The target is an AlpA family phage regulatory protein from Rhodobacterales, and the sequence used here may represent a single domain of it. The binder is a nanobody, with three variable loops called CDR1, CDR2 and CDR3. Both chains are numbered sequentially, so binder positions do not follow an antibody numbering scheme.

Target sequence: MTQNATKSDLDTAARSKSGPDSLNGQTFLRDTQVAQRYGVSRVTIWRWVKDGHAFPKPIKLTDAVTRWKLSDLEAWEAARAAA

Starting nanobody sequence: QVQLVESGGGLVQAGGSLRLSCAVSGRILSNALMGWFRQAPGKEREFVATITRLAGITLYADSVKGRFTISRDTAKNMVFLQMNSLKIEDTALYYCAVRQGVRGDDDSAPSVYDYWGQGTQVTVSS

The site on the target includes a helix bearing Gln36 and Tyr38, a loop from Gly39 to Ser41, and a following helix bearing Val43, Thr44 and Trp48. His53, in another loop, and the helical residues Trp76, Glu77 and Arg80 complete it.

All structures are computer models, and every effect on binding is predicted from them rather than measured. Each step alters the working design, meaning the best design so far, and is compared with it.

## Step 1: Ile28Thr, Leu54Phe and Gln100Leu

Binder Leu54, in CDR2, rests against target Tyr38, while Ile28 in CDR1 and Gln100 in CDR3 make no lasting contact. The predicted effect of these substitutions on binding is unfavorable, and the starting sequence remains the working design. The variant cannot be placed reliably on the target. A phenyl ring may be too bulky beside Tyr38, but the three changes cannot be separated.

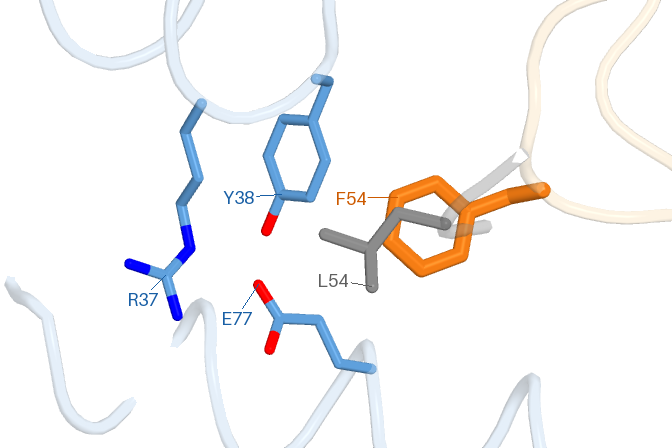
Leu54Phe beside target Arg37, Tyr38 and Glu77, with the old side chain in gray, the new one in orange and target residues in blue. Throughout, dashed lines are the polar contacts of just the one model drawn; the text goes by what most predictions agree on, which may be fewer bonds.

## Step 2: Leu54Phe, Ala55Arg and Arg99Tyr

Besides Leu54, this step replaces Ala55, which touches target Tyr38 and Trp76 and hydrogen-bonds through its backbone to Arg80, and CDR3 Arg99, which bonds to the backbone of target Gly39. With these substitutions, the binder is predicted to hold the target far less firmly. No dependable complex emerges. Arginine at 55 would bring bulk and positive charge close to target Arg80, one of several possible causes.

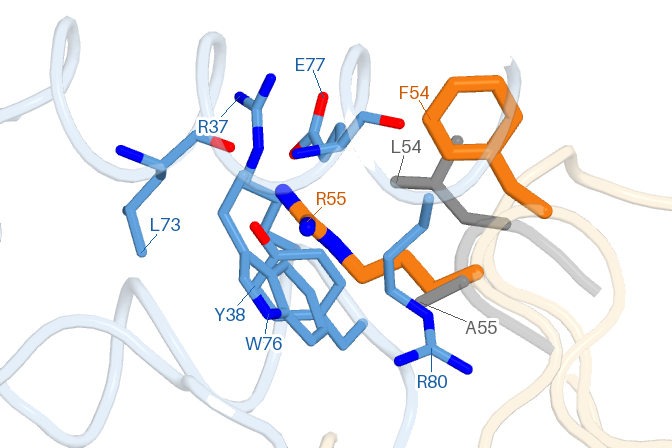
Ala55Arg and Leu54Phe, laid onto the earlier pose, near target Tyr38, Trp76, Glu77 and Arg80.

## Step 3: Gly101Ala

Gly101, in CDR3, only grazes target Gly39. Alanine here is predicted to disfavor binding, and the binder's position becomes uncertain. So faint a contact does not explain the loss; the loop may need a backbone shape that glycine adopts more easily.

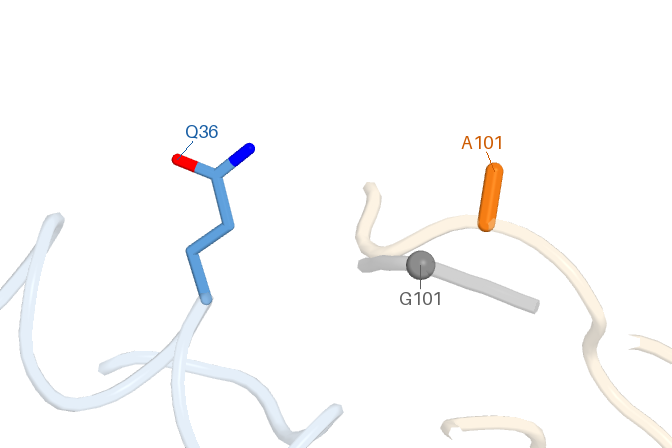
Gly101Ala shown with target Gln36.

## Step 4: Leu54Ile

The binder's Leu54, lying against target Tyr38, is exchanged for its isomer. Predicted affinity improves, and this variant becomes the working design.

Ile54 keeps the Tyr38 contact and also reaches target Glu77. Elsewhere in the binder, Ala55 leaves Tyr38 and the backbone of Asp105 gains a hydrogen bond to target Ser41. Isoleucine branches nearer the backbone than leucine, so the benefit probably comes from shape, which may let the whole binder settle differently.

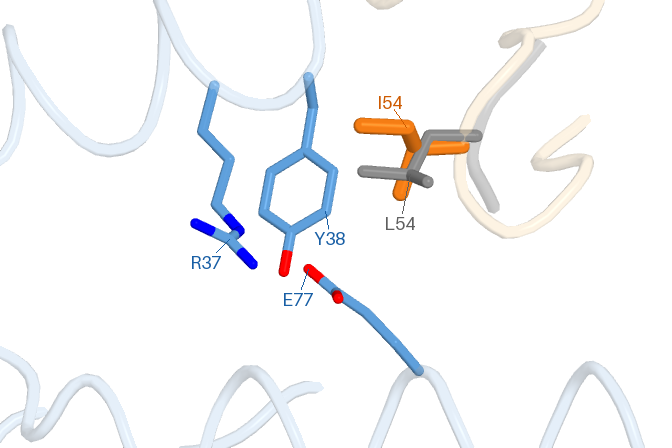
Leu54Ile beside target Arg37, Tyr38 and Glu77.

## Step 5: Asn31Ser, Thr52Asn and Arg99Lys

Binder Asn31, in CDR1, and Arg99 hydrogen-bond to the target backbone at Gln36 and Gly39 respectively, and Thr52, in CDR2, lies against target Trp48. The variant is predicted to be a much weaker binder than the working design, and its placement is unresolved. Although the substitutions look conservative, serine and lysine may not reproduce the geometry of those bonds, and asparagine lacks threonine's methyl group for meeting an aromatic ring.

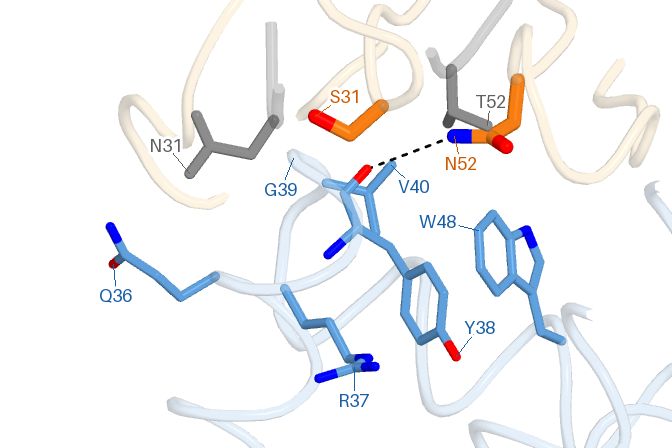
Thr52Asn and Asn31Ser with target Gln36 to Val40 and Trp48.

## Step 6: Gly104Ser

Gly104, in CDR3, just brushes target Ser41. The computed effect of serine is strongly unfavorable, with no trustworthy binding arrangement. The contacts offer little explanation, but a side chain here could distort the loop that presents binder Asp105 and Asp107 to the target.

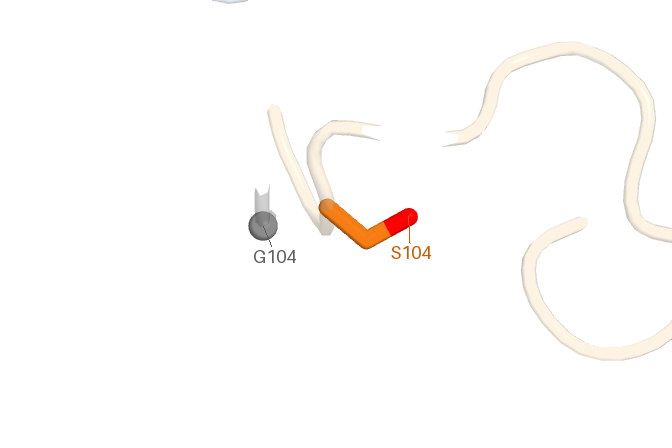
Gly104Ser, with no target residue near enough to be drawn.

## Step 7: Ile54Val, Ala55Gly and Ile57Val

Each of these CDR2 residues loses one carbon. Ile54 touches target Tyr38 and Glu77, Ala55 meets Trp76 and bonds to Arg80, and Ile57 lies against Trp48, His53, Trp76 and Arg80. With these substitutions, the binder is expected to hold the target more firmly, and all three are carried forward.

Val54 keeps the same partners. Gly55 gives up Trp76 but retains its backbone bond, and Val57 stays on the aromatic residues while leaving Arg80. The backbone of binder Gly56 now also bonds to Arg80. A slimmer loop may approach this arginine more easily, though no single substitution can be credited.

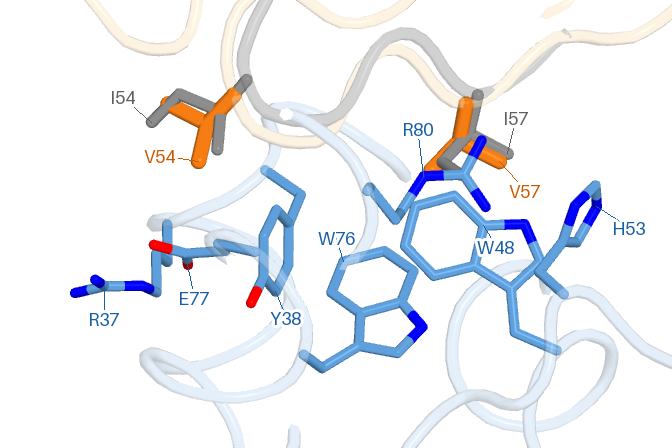
Ile57Val and Ile54Val among target Tyr38, Trp48, His53, Trp76, Glu77 and Arg80.

## Step 8: Gly56Phe, Arg99Gln and Gly104Lys

Binder Gly56 bonds to target Arg80, Arg99 bonds to Gly39, and Gly104 skims Ser41. Together, these substitutions are predicted to disfavor binding heavily, leaving no credible model of the complex. Adding a side chain at 104 was already costly in step 6, so the other changes need not be responsible.

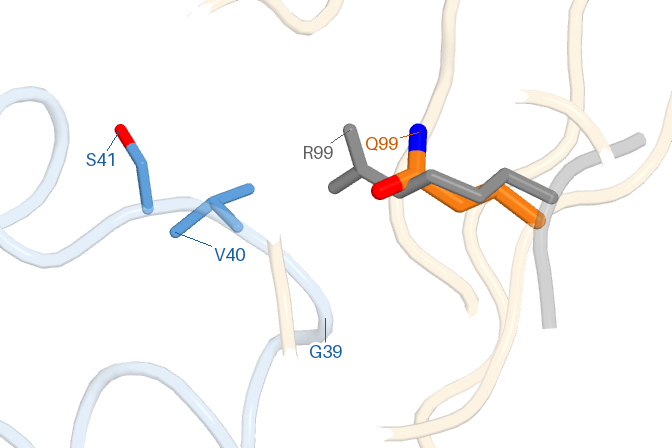
Arg99Gln near target Gly39, Val40 and Ser41.

## Step 9: Ile28Thr, Val54Ile and Gly55Ala

Binder Ile28 has no stable partner, Val54 touches target Tyr38 and Glu77, and Gly55 bonds to Arg80. Modelled affinity improves after these substitutions, giving a new working design.

Thr28 likewise makes no lasting contact, and Ile54 keeps the partners of valine. Ala55 regains Trp76 while preserving the Arg80 bond, so its methyl group against the ring is a plausible, though unisolated, contributor. Of the step 7 substitutions only Val57 survives, which suggests that shrinking positions 54 and 55 was not essential.

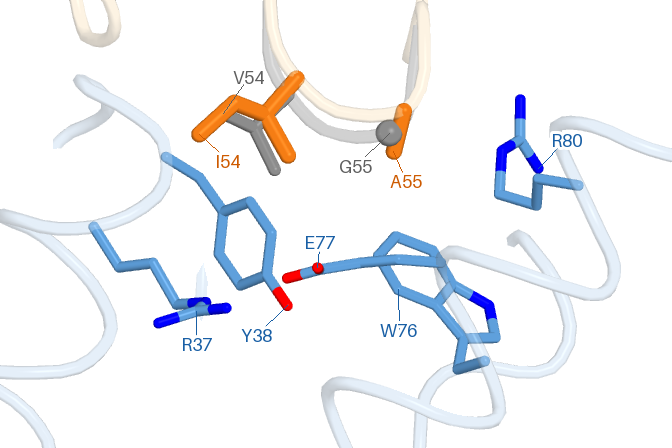
Val54Ile and Gly55Ala near target Tyr38, Trp76, Glu77 and Arg80.

## Step 10: Leu33His, Ala55Gly and Asp105Glu

In the working design, CDR1 Leu33 rests on target Val40 and Ala55 meets Trp76 and Arg80. Asp105 touches Val43 and bonds through its backbone to Ser41. The variant is predicted to bind far more weakly and is set aside.

His33 bonds to the target backbone at Tyr38 and Gly39, Glu105 touches and bonds to Ser41, and binder Asn31 gains contact with Tyr38. However, Leu33's contact with Val40, Ala55's with Trp76 and Asp105's with Val43 disappear, and the unaltered Asp107 loses its hold on Val40 and Ser41. The new hydrogen bonds apparently do not compensate for disturbing the existing arrangement.

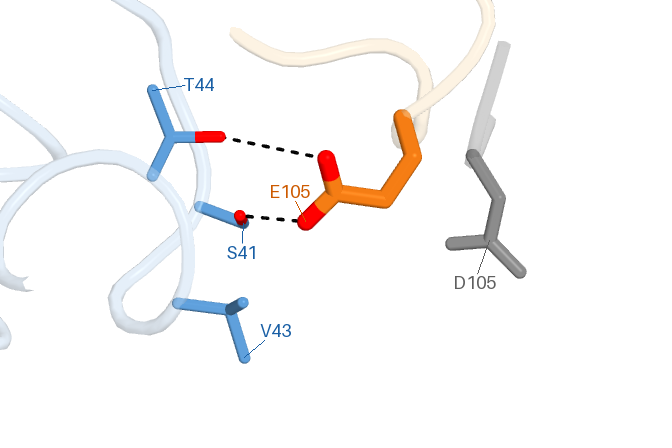
Asp105Glu near target Ser41, Val43 and Thr44, with the old binder laid onto the new pose.

## Step 11: Val57Ser, Arg99Leu and Asp105Leu

Binder Val57 sits against target Trp48, His53 and Trp76, while Arg99 and Asp105 engage Gly39 and Ser41. The predicted effect is strongly unfavorable, and no clear binding mode is found. Serine offers the rings little nonpolar surface, and leucine at 99 cannot form a side-chain hydrogen bond; either could contribute.

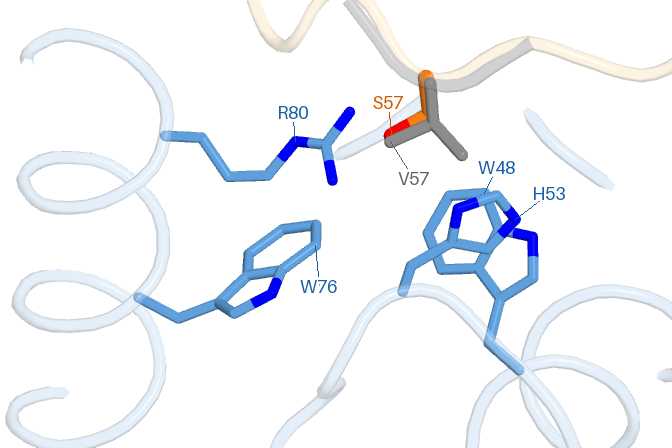
Val57Ser, laid onto the earlier pose, among target Trp48, His53, Trp76 and Arg80.

## Step 12: Thr52Met, Gly104Thr and Asp107Tyr

Binder Thr52 touches target Trp48, and Gly104 grazes Ser41. Asp107 lies against Val40 and Ser41, bonding to the backbone and side chain of Ser41 and to Thr44. With these substitutions, the binder is predicted to hold the target much less firmly, and its orientation is uncertain. Tyrosine is unlikely to replace a compact carboxylate among these hydrogen-bond donors, but the loss of Gly104 could suffice.

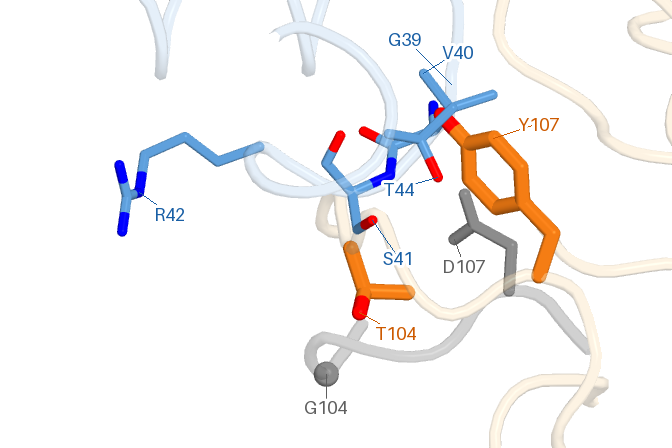
Asp107Tyr and Gly104Thr, laid onto the earlier pose, near target Gly39 to Arg42 and Thr44.

## Step 13: Ile54Ser, Val102Ile and Asp105Val

Binder Ile54 meets target Tyr38 and Glu77, CDR3 Val102 covers Gln36, Gly39 and Val40, and Asp105 meets Ser41 and Val43. These substitutions strongly disfavor binding in the prediction, which yields no reliable complex. Serine may surrender useful packing at 54, and the CDR3 changes may crowd or reshape that loop.

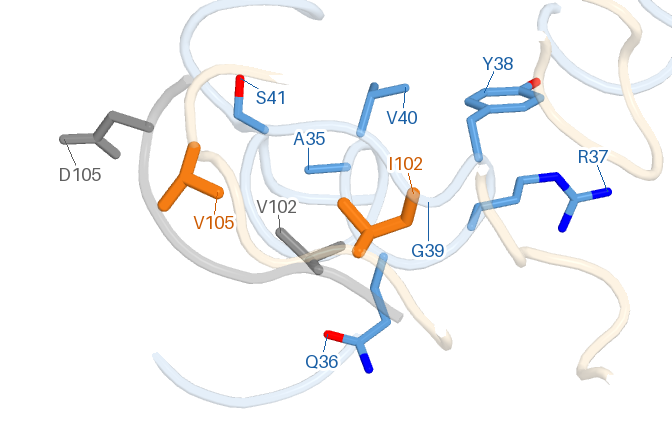
Val102Ile and Asp105Val, laid onto the earlier pose, beside target Ala35 to Ser41.

## Step 14: Gly56Asp

Gly56, in CDR2, contacts target Arg80 through a backbone hydrogen bond. Predicted affinity is essentially unchanged by aspartate, and the working design keeps glycine. Asp56 preserves the bond but forms no salt bridge with Arg80, probably because its side chain points away from the target.

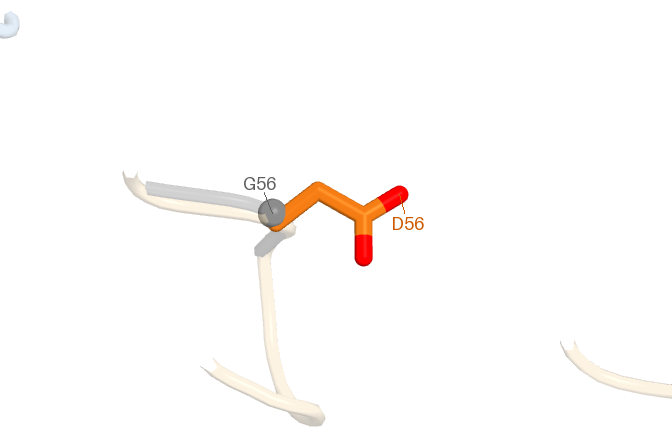
Gly56Asp, with no target residue within drawing range.

## Step 15: Thr52Ser, Val57Ile and Asp105Ile

Binder Thr52 and Val57 both touch target Trp48, with Val57 also reaching His53 and Trp76, and Asp105 meets Ser41 and Val43. This variant is expected to be a far weaker binder than the working design and cannot be positioned with confidence. Earlier working designs accommodated Ile57, so suspicion falls more on the lost methyl group at 52 or the lost carboxylate at 105.

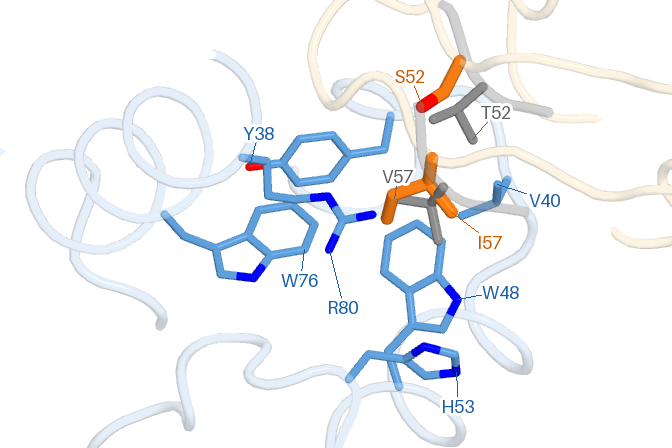
Val57Ile and Thr52Ser near target Tyr38, Val40, Trp48, His53, Trp76 and Arg80.

## Step 16: Asn31Leu, Leu33Lys and Asp107Gly

Binder Asn31 bonds to target Gln36 and touches Gly39, Leu33 rests on Val40, and Asp107 bonds to Ser41 and Thr44. The computed effect is strongly unfavorable, and the models settle on no convincing arrangement. Removing the polar side chains at 31 and 107 while placing a charge beside Val40 probably undermines recognition of this loop.

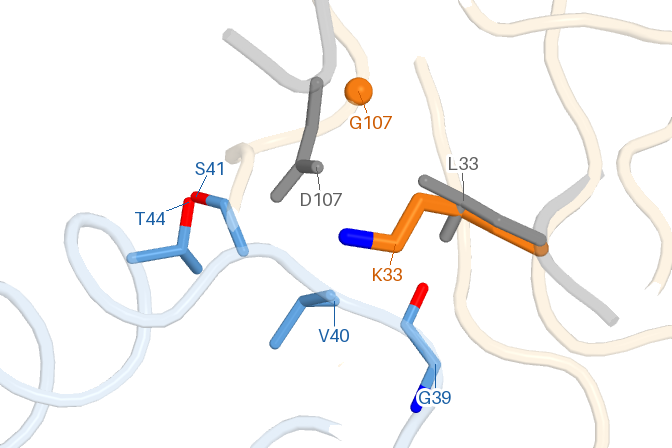
Asp107Gly and Leu33Lys, laid onto the earlier pose, near target Gly39, Val40, Ser41 and Thr44.

## Step 17: Arg99Tyr

Binder Arg99 hydrogen-bonds to the backbone of target Gly39. With tyrosine, the binder is predicted to hold the target far less firmly and has no well-defined placement. This substitution alone is therefore enough for a large loss and may account for step 2. Arginine's reach and guanidinium geometry probably suit the backbone carbonyl, consistent with the poor showing of variants carrying lysine, glutamine or leucine here.

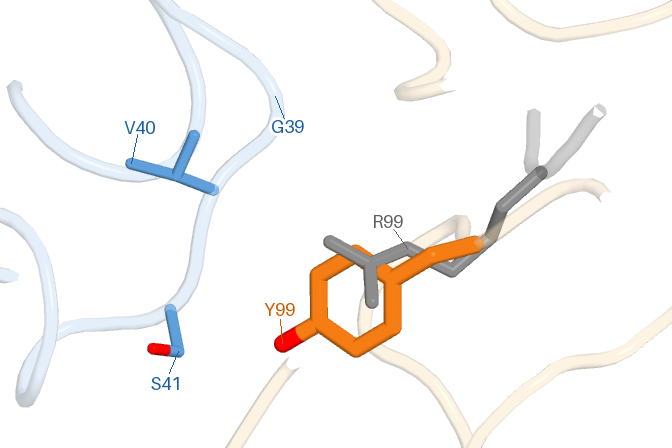
Arg99Tyr near target Gly39, Val40 and Ser41.

## What the target asks of a binder

The best design is that of step 9, which differs from the start by Ile28Thr, Leu54Ile and Ile57Val. It is predicted to bind far better than the starting nanobody, although its modelled interface carries only moderate confidence.

Final nanobody sequence: QVQLVESGGGLVQAGGSLRLSCAVSGRTLSNALMGWFRQAPGKEREFVATITRIAGVTLYADSVKGRFTISRDTAKNMVFLQMNSLKIEDTALYYCAVRQGVRGDDDSAPSVYDYWGQGTQVTVSS

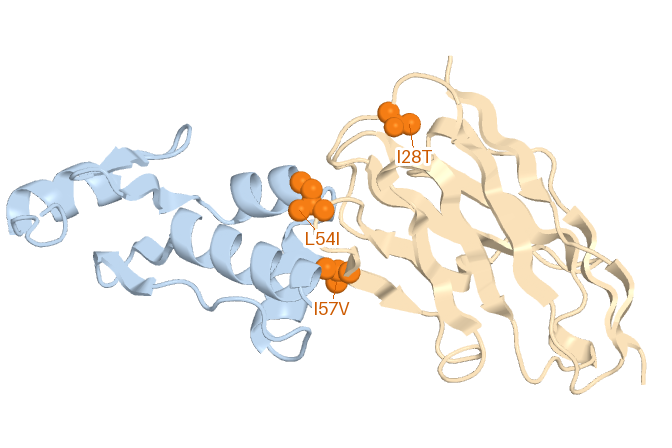
The final complex, with the target in pale blue, the binder in pale orange and side chains that differ from the start as orange spheres.

On the target's aromatic surface, the predictions favor compact, largely nonpolar CDR2 side chains: Thr52 against Trp48, Ile54 against Tyr38 and Glu77, Ala55 against Trp76, and Val57 against Trp48, His53 and Trp76. Only the preference for isoleucine over leucine at 54 is shown by a single substitution. Target Arg80 is held by the binder's backbone at 55 and 56, and an acidic side chain at 56 brings no predicted gain.

Along target Gln36 to Thr44, the predictions favor keeping the hydrogen bonds of binder Asn31, Arg99, Asp105 and Asp107, with nonpolar Leu33 and Val102 against Val40. The evidence is direct for Arg99 and rests on combined substitutions for the others. The changes to avoid are replacing Arg99, adding side chains at Gly101 or Gly104 despite their faint contacts, and, less certainly, altering the CDR3 aspartates or putting bulky residues at 54 and 55.